# Side-chain swaps in a minibinder against a Naegleria PhnB-like protein

The site on this PhnB-like domain-containing protein from Naegleria posed a problem of mixed chemistry. Nonpolar side chains lay among histidines and glutamines on its strands, with charged residues on the neighbouring helices and loops. A binder had to cover the greasy patches without stranding the polar groups between them.

Target sequence: MSQLALHPYLFFPGNCHEAMNYYQSILGGKLQILKADEEAEKRCPSMKGKVMHSCLQLDSGNVLQGSDDPNNSQVTHSGFSLSITAKSVEEGEKLFQALSNDGKVTMAFGKTSFSAGFGTCKDKYGVGWMVYVCTGNQSVSTTQ

Starting binder, 63 residues: SESLEYFVSAFRRYRRKYPDLPEAVMRTAAYMFGRILLKVAEEQGLPEEEAYRAMREILREFQ

Predicted complex (target, then binder):
Amino acid sequence: MSQLALHPYLFFPGNCHEAMNYYQSILGGKLQILKADEEAEKRCPSMKGKVMHSCLQLDSGNVLQGSDDPNNSQVTHSGFSLSITAKSVEEGEKLFQALSNDGKVTMAFGKTSFSAGFGTCKDKYGVGWMVYVCTGNQSVSTTQ
Amino acid sequence: SESLEYFVSAFRRYRRKYPDLPEAVMRTAAYMFGRILLKVAEEQGLPEEEAYRAMREILREFQ
Repeated sequence: MSQLALHPYLFFPGNCHEAMNYYQSILGGKLQILKADEEAEKRCPSMKGKVMHSCLQLDSGNVLQGSDDPNNSQVTHSGFSLSITAKSVEEGEKLFQALSNDGKVTMAFGKTSFSAGFGTCKDKYGVGWMVYVCTGNQSVSTTQ
Repeated sequence: SESLEYFVSAFRRYRRKYPDLPEAVMRTAAYMFGRILLKVAEEQGLPEEEAYRAMREILREFQ
């Protein structure tokens, strides 16, 4: 039986190495990076410091990929967000604060009618995130 | 060309270094590596067809 695999892939304008290490520091997991080395730079100067491929494998088995676009230095991350489901409010708060650090909060992390914790942000690389707490015991929020 | 061959070898070394990467991820990496090969050909003044040959060489490993 065949199954579809869906693996997001982000393009960066030259800062993929920094971004993927940042995501690993927040999300955990195993990070694999193929960075242009000194010989690659000699043969193709525009590849200096660039990531040719990277993959962050989360403990869940989910994958986030990325690389630096050798043909476009003006990459924007629009029209999508990455959603992270946290198992507790404490975990969700830590993830949200880390992802939104030096970025822009678009919806403050807090209790809603559908979750004990939910928030949205753009991170410092312009990538959009949603952090959503999903617990078996949380079903209703009280408006303040 | 020697430059395109270097990049093909770099991809092969990456694949050997990380044997635990899912095959689907590595296939995606191979397809996306084609953009790099085209850039290398451009900077080396090579016809685009040489980049396409290098791309086909990498992709055959997934046949």

All structures and binding effects described here came from calculation, not experiment. Each variant was built on the template, meaning the best design up to that point, and was compared with it. Swaps were carried forward only when a variant became the new template.

## S3→Q, R13→H and I36→V

In the binder's first helix, S3 touched and hydrogen-bonded to target R43, while R13 only grazed target D37. In the second helix, I36 lay against target M47 and M52. The variant was predicted to bind more weakly. Q3 and V36 kept the old partners, H13 made no lasting contact, and binder V25 lost target C55 and Q65. Valine may have filled the space beside the methionines less well, but no swap was tested alone.

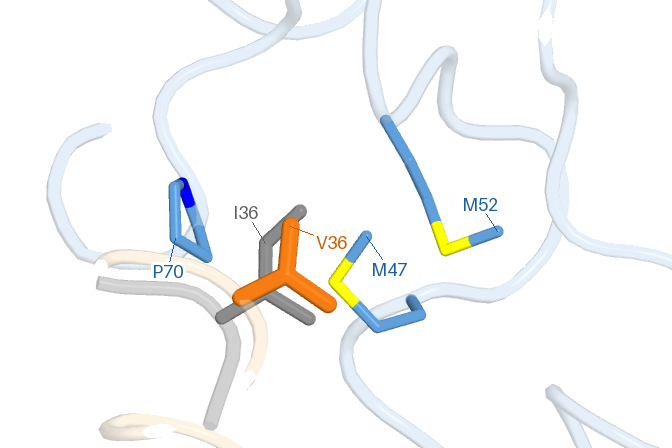
I36→V beside target M47, M52 and P70, with the old side chain gray, the new one orange and target residues blue. In every panel, a dashed line is a polar contact in that particular model; the text counts only contacts that most of the models share.

## V40→I

Binder V40, in the second helix, rested on target C44. Adding a methyl group was predicted to destabilize the complex. I40 touched the same cysteine and nothing new, so the contacts did not explain the loss, although a tight fit was one possibility.

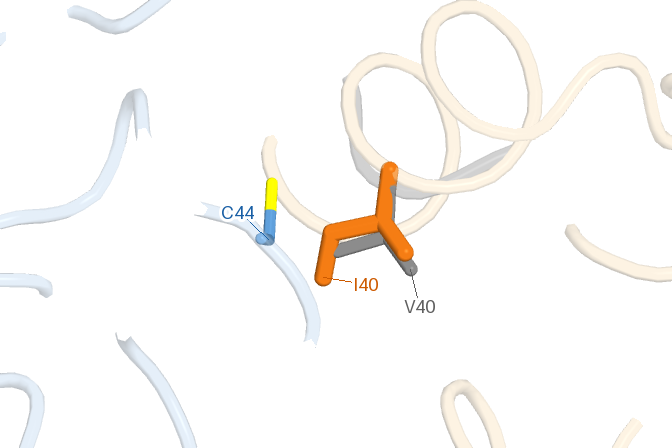
V40→I beside target C44.

## S3→D, Y14→V and V25→S

Binder S3 bonded to target R43. Y14, in the first helix, covered target Q32, I33 and L34 and hydrogen-bonded to H53, while V25, in the second, met target H7, C55, V63 and Q65. The calculation disfavored this combination. D3 formed a salt bridge with R43 and S25 bonded to H53 and Q65, but V14 reached only L34. The new polar links apparently did not repay the lost packing.

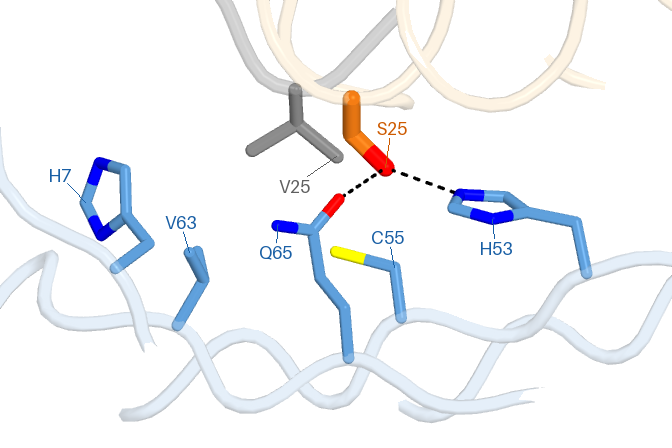
V25→S among target H7, H53, C55, V63 and Q65.

## R35→F, K39→W and V40→L

Along the binder's second helix, R35 formed a salt bridge with target D69, K39 touched target P70 and V40 touched target C44. Weaker binding was predicted for the variant. W39 spread over target C44, S46, M47, P70 and N71, bonding to the last, and L40 stayed on C44. F35, however, found no stable partner. Losing the salt bridge or enlarging position 40 may have outweighed the tryptophan's reach.

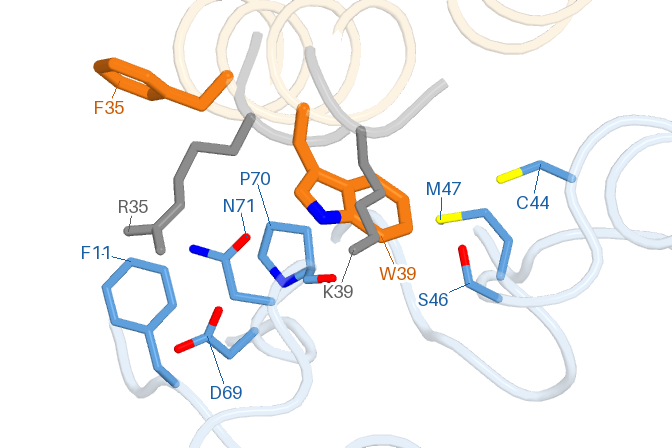
K39→W and R35→F near target F11, C44, S46, M47, D69, P70 and N71.

## Y6→G

Y6, in the binder's first helix, hydrogen-bonded to target D37 and lay along target E39, A40 and R43. Removing its side chain was predicted to destabilize the complex severely. G6 merely brushed D37 and A40, and a new salt bridge from binder R13 to D37 did not compensate. The ring and its hydroxyl probably anchored this end of the binder, and glycine may also have loosened the helix.

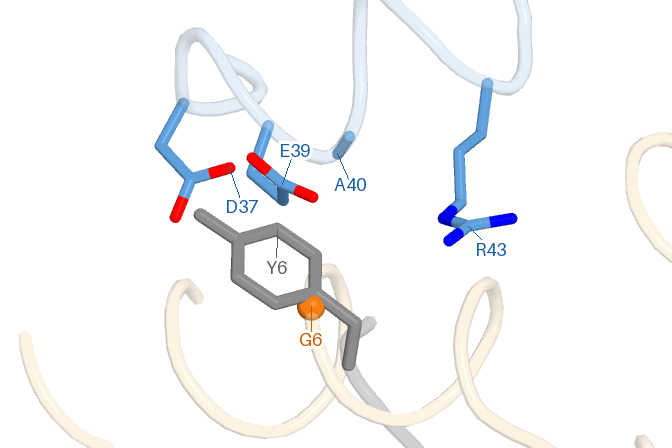
Y6→G beside target D37, E39, A40 and R43.

## Y14→S, Y18→V and I36→M

Binder Y14 spanned target Q32, I33, L34 and H53, the loop residue Y18 touched target Q32, and I36 met target M47 and M52. The variant was strongly disfavored by the calculation. V18 kept its partner and M36 added target P70, but S14 retained only L34. As with valine earlier, a small residue at position 14 left the strands less covered, a likely contributor to the loss.

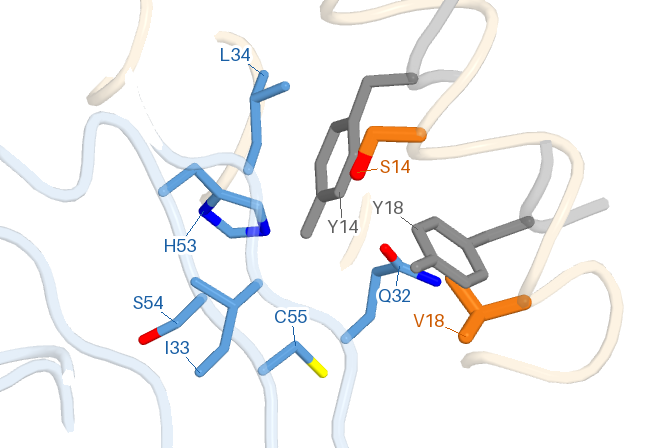
Y14→S and Y18→V against target Q32, I33, L34, H53, S54 and C55.

## E43→Y

Near the end of the binder's second helix, E43 touched target C44 and hydrogen-bonded to the side chain and backbone of target S46. Predicted binding was essentially unchanged, and the template was retained. Y43 gave up those bonds and lay against target R43, C44 and P45, suggesting an even trade of polar contact for packing.

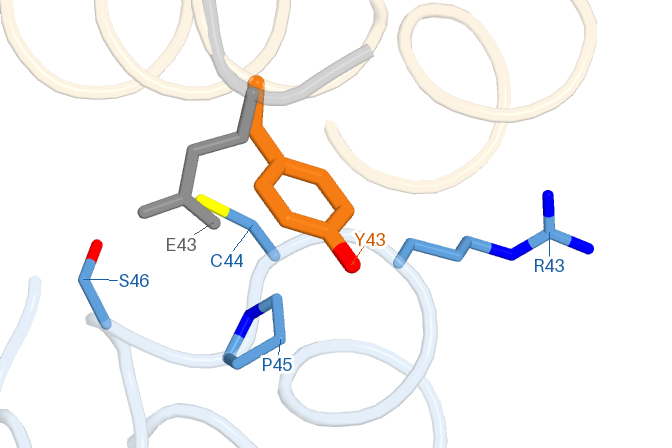
E43→Y beside target R43, C44, P45 and S46.

## S3→H

Binder S3 both touched and hydrogen-bonded to target R43. The calculation was about indifferent to histidine here, so serine stayed. H3 preserved the hydrogen bond, and binder E2 gained a salt bridge with the same arginine. This position near the chain's end seemed able to accommodate a larger polar residue.

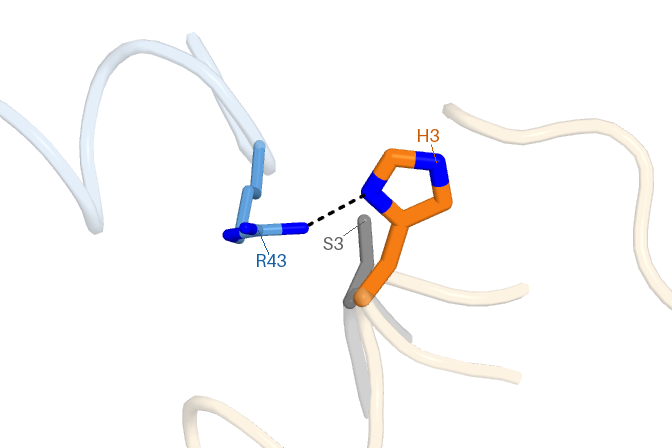
S3→H beside target R43.

## T28→D

T28, in the binder's second helix, sat against target Y9 and Q65. This swap was predicted to stabilize the complex, and the variant became the template. D28 kept both neighbours and added a hydrogen bond to Q65. A carboxylate is a good acceptor for a glutamine amide, which plausibly explained the gain despite binder Y14 and L21 losing some contact with the strands.

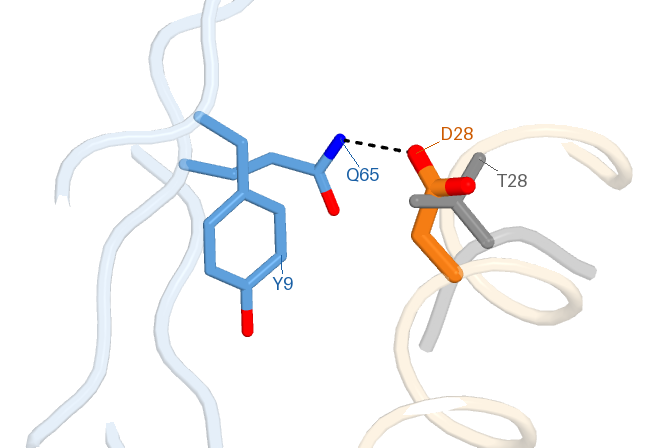
T28→D beside target Y9 and Q65.

## V25→Q, R35→L and K39→R

In the template, V25 met target C55, V63 and Q65, R35 paired with target D69, and K39 touched target C44, S46 and P70. The variant was predicted to bind much more weakly. Q25 lost Q65, L35 had no persistent partner, and R39 only bonded to S46. Binder Y14 also lost its bond to target H53, and D28 its packing. The forfeited salt bridge and a disturbed fit on the strands could both have contributed.

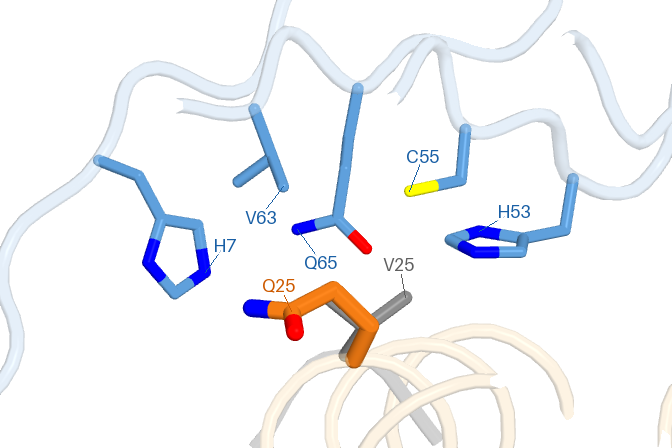
V25→Q among target H7, H53, C55, V63 and Q65.

## F7→W

F7, in the binder's first helix, nestled among target A40, C44 and M52. The calculation disfavored tryptophan. W7 kept those partners and added target R43, but binder S3 lost its bond to that arginine and K39 lost target C44 and S46. The double ring may have been too bulky to fit without displacing neighbouring contacts.

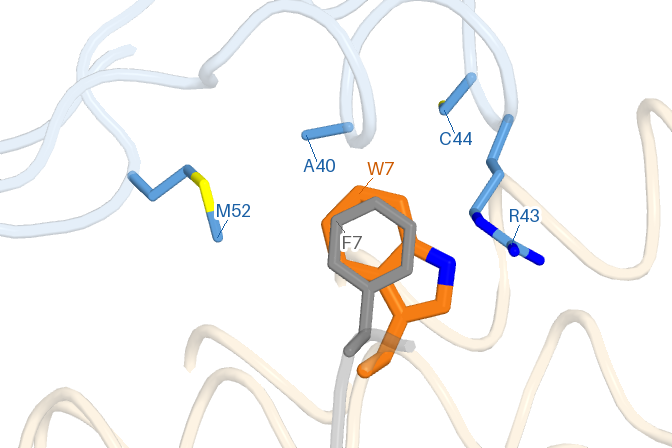
F7→W among target A40, R43, C44 and M52.

## E2→I, K39→R and E43→K

Binder E2 lay at the fringe of target R43, K39 touched target C44, S46 and P70, and E43 bonded to S46. Together the swaps were predicted to destabilize the complex greatly. I2 remained marginal, R39 shifted to target P70 and N71, and K43 made no sustained contact. Neither 39 nor 43 now engaged S46, a possible cause, and the added positive charge may have been unwelcome near the target's arginine.

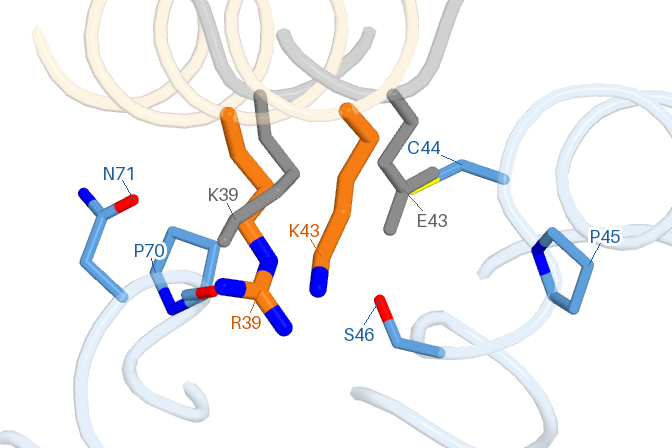
K39→R and E43→K near target C44, P45, S46, P70 and N71.

## E42→Y, E43→A and Q44→F

At the end of the binder's second helix, E42 skimmed target N71, E43 bonded to target S46, and Q44 bonded to the backbone of target R43. Much weaker binding was predicted. Y42 found no partner, A43 scarcely reached target C44, and F44 leaned on R43 without a hydrogen bond. Unlike tyrosine at 43, alanine offered almost no packing in exchange for the lost bonds, which may have been part of the cost.

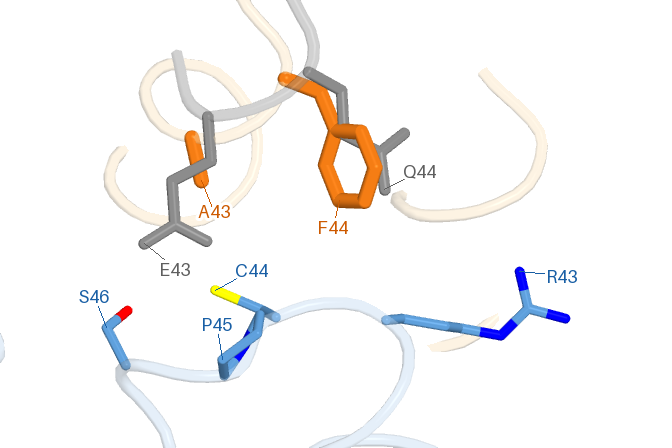
E43→A and Q44→F beside target R43, C44, P45 and S46.

## F7→Y, A24→S and M32→Q

Binder F7 sat among target A40, C44 and M52. In the second helix, A24 hardly reached target A5 and H7, and M32 rested on target Y9 and F11. The calculation favored this variant, which became the template. Y7 bonded to the backbone of A40 and added target M47, S24 bonded to H7, and binder Q32 bonded to target S67 and the backbone of D68. Each swap supplied a hydrogen bond with little change in size, a plausible benefit, though none could be credited individually.

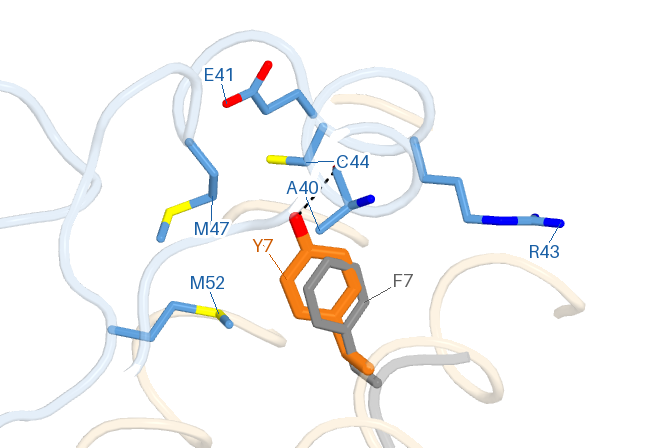
F7→Y among target A40, E41, R43, C44, M47 and M52.

## Y6→R, R13→N and Q32→N

Binder Y6 bonded to target D37 and covered E39, A40 and R43, while R13 grazed D37. Binder Q32 touched target Y9 and bonded to S67 and D68. The variant was predicted to bind far more weakly. R6 formed a salt bridge with D37 but lost R43, N13 had no stable contact, and N32 kept only Y9. Asparagine was probably too short for the glutamine's bonds, and arginine may have been a poor substitute for the ring.

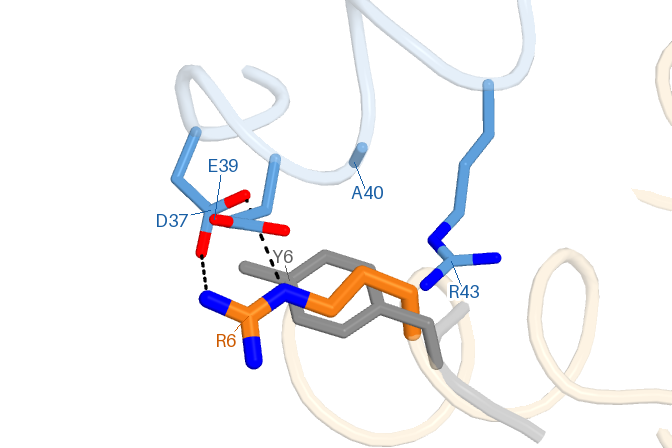
Y6→R beside target D37, E39, A40 and R43.

## L21→I, F33→M and K39→Y

The binder's loop residue L21 touched target Q32, C55 and Q57. In the second helix, F33 met target L34 and M52, and K39 met target S46 and P70. Tighter binding was predicted, and the variant became the template. I21 kept only Q32 and M33 only M52, whereas Y39 bonded to S46 and covered target M47, P70 and N71. The tyrosine's combination of ring and hydroxyl was the most visible gain, but its effect was not isolated.

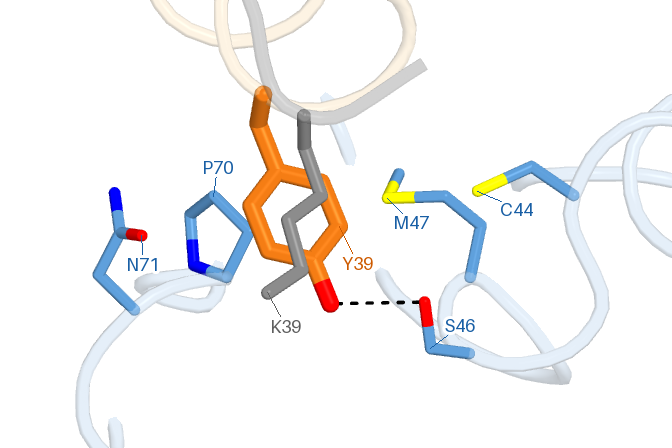
K39→Y among target C44, S46, M47, P70 and N71.

## S3→Q, Y6→R and Y7→M

In the binder's first helix, S3 touched target R43, and Y6 bonded to target D37 while covering E39, A40 and R43. Y7 bonded to the backbone of A40 and met target M47 and M52. The calculation strongly disfavored these swaps. Q3 bonded to A40 and R6 paired with D37, but M7 only just reached M52. Removing both rings probably stripped away too much packing for the polar links to replace.

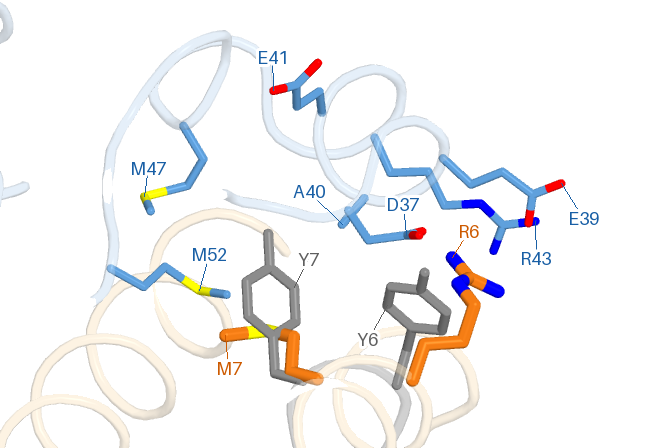
Y6→R and Y7→M near target D37, E39, A40, E41, R43, M47 and M52.

## The final design

The best design carried F7→Y, L21→I, A24→S, T28→D, M32→Q, F33→M and K39→Y. It was predicted to bind far more tightly than the starting binder, and its interface was modelled with confidence.

Final sequence: SESLEYYVSAFRRYRRKYPDIPESVMRDAAYQMGRILLYVAEEQGLPEEEAYRAMREILREFQ

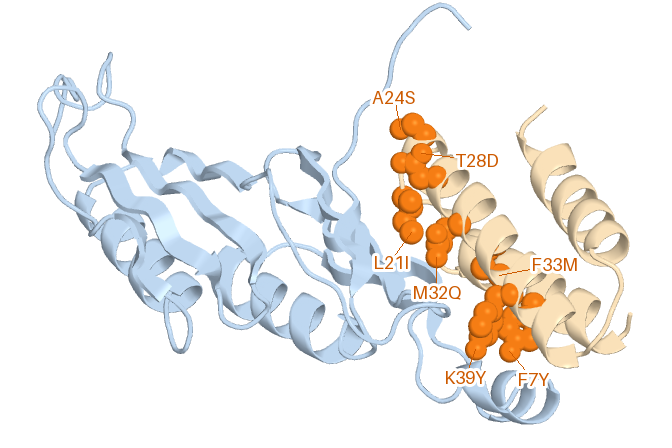
The final complex, with the target pale blue, the binder pale orange and side chains that differ from the start shown as orange spheres.

## What the target wants from a binder

The predictions favored aromatic anchors on the binder's first helix: Y6 against target D37 to R43, Y7 between target A40 and the methionines M47 and M52, and Y14 across the strands at target L34 and H53. On the second helix they favored keeping compact nonpolar residues, with V25 on target C55 and V63, I36 on the methionines and V40 on target C44.

Around these, the calculation favored polar groups able to reach a specific partner. Binder D28, bonding to target Q65, was the only gain shown by a single swap. Binder S24 near target H7, Q32 near target S67 and Y39 near target S46 had support only within groups of swaps, as did keeping R35 paired with target D69. Position 3 tolerated histidine, and position 43 accepted either glutamate or tyrosine.

The clearest changes to avoid, according to the predictions, were glycine at 6 and extra bulk in the form of tryptophan at 7 or isoleucine at 40. Variants with a small residue at 14, a polar one at 25, or arginine at 6 or 39 were also disfavored, always alongside other swaps. Overall, new hydrogen bonds tended to be favored when the aromatic and nonpolar anchors stayed in place.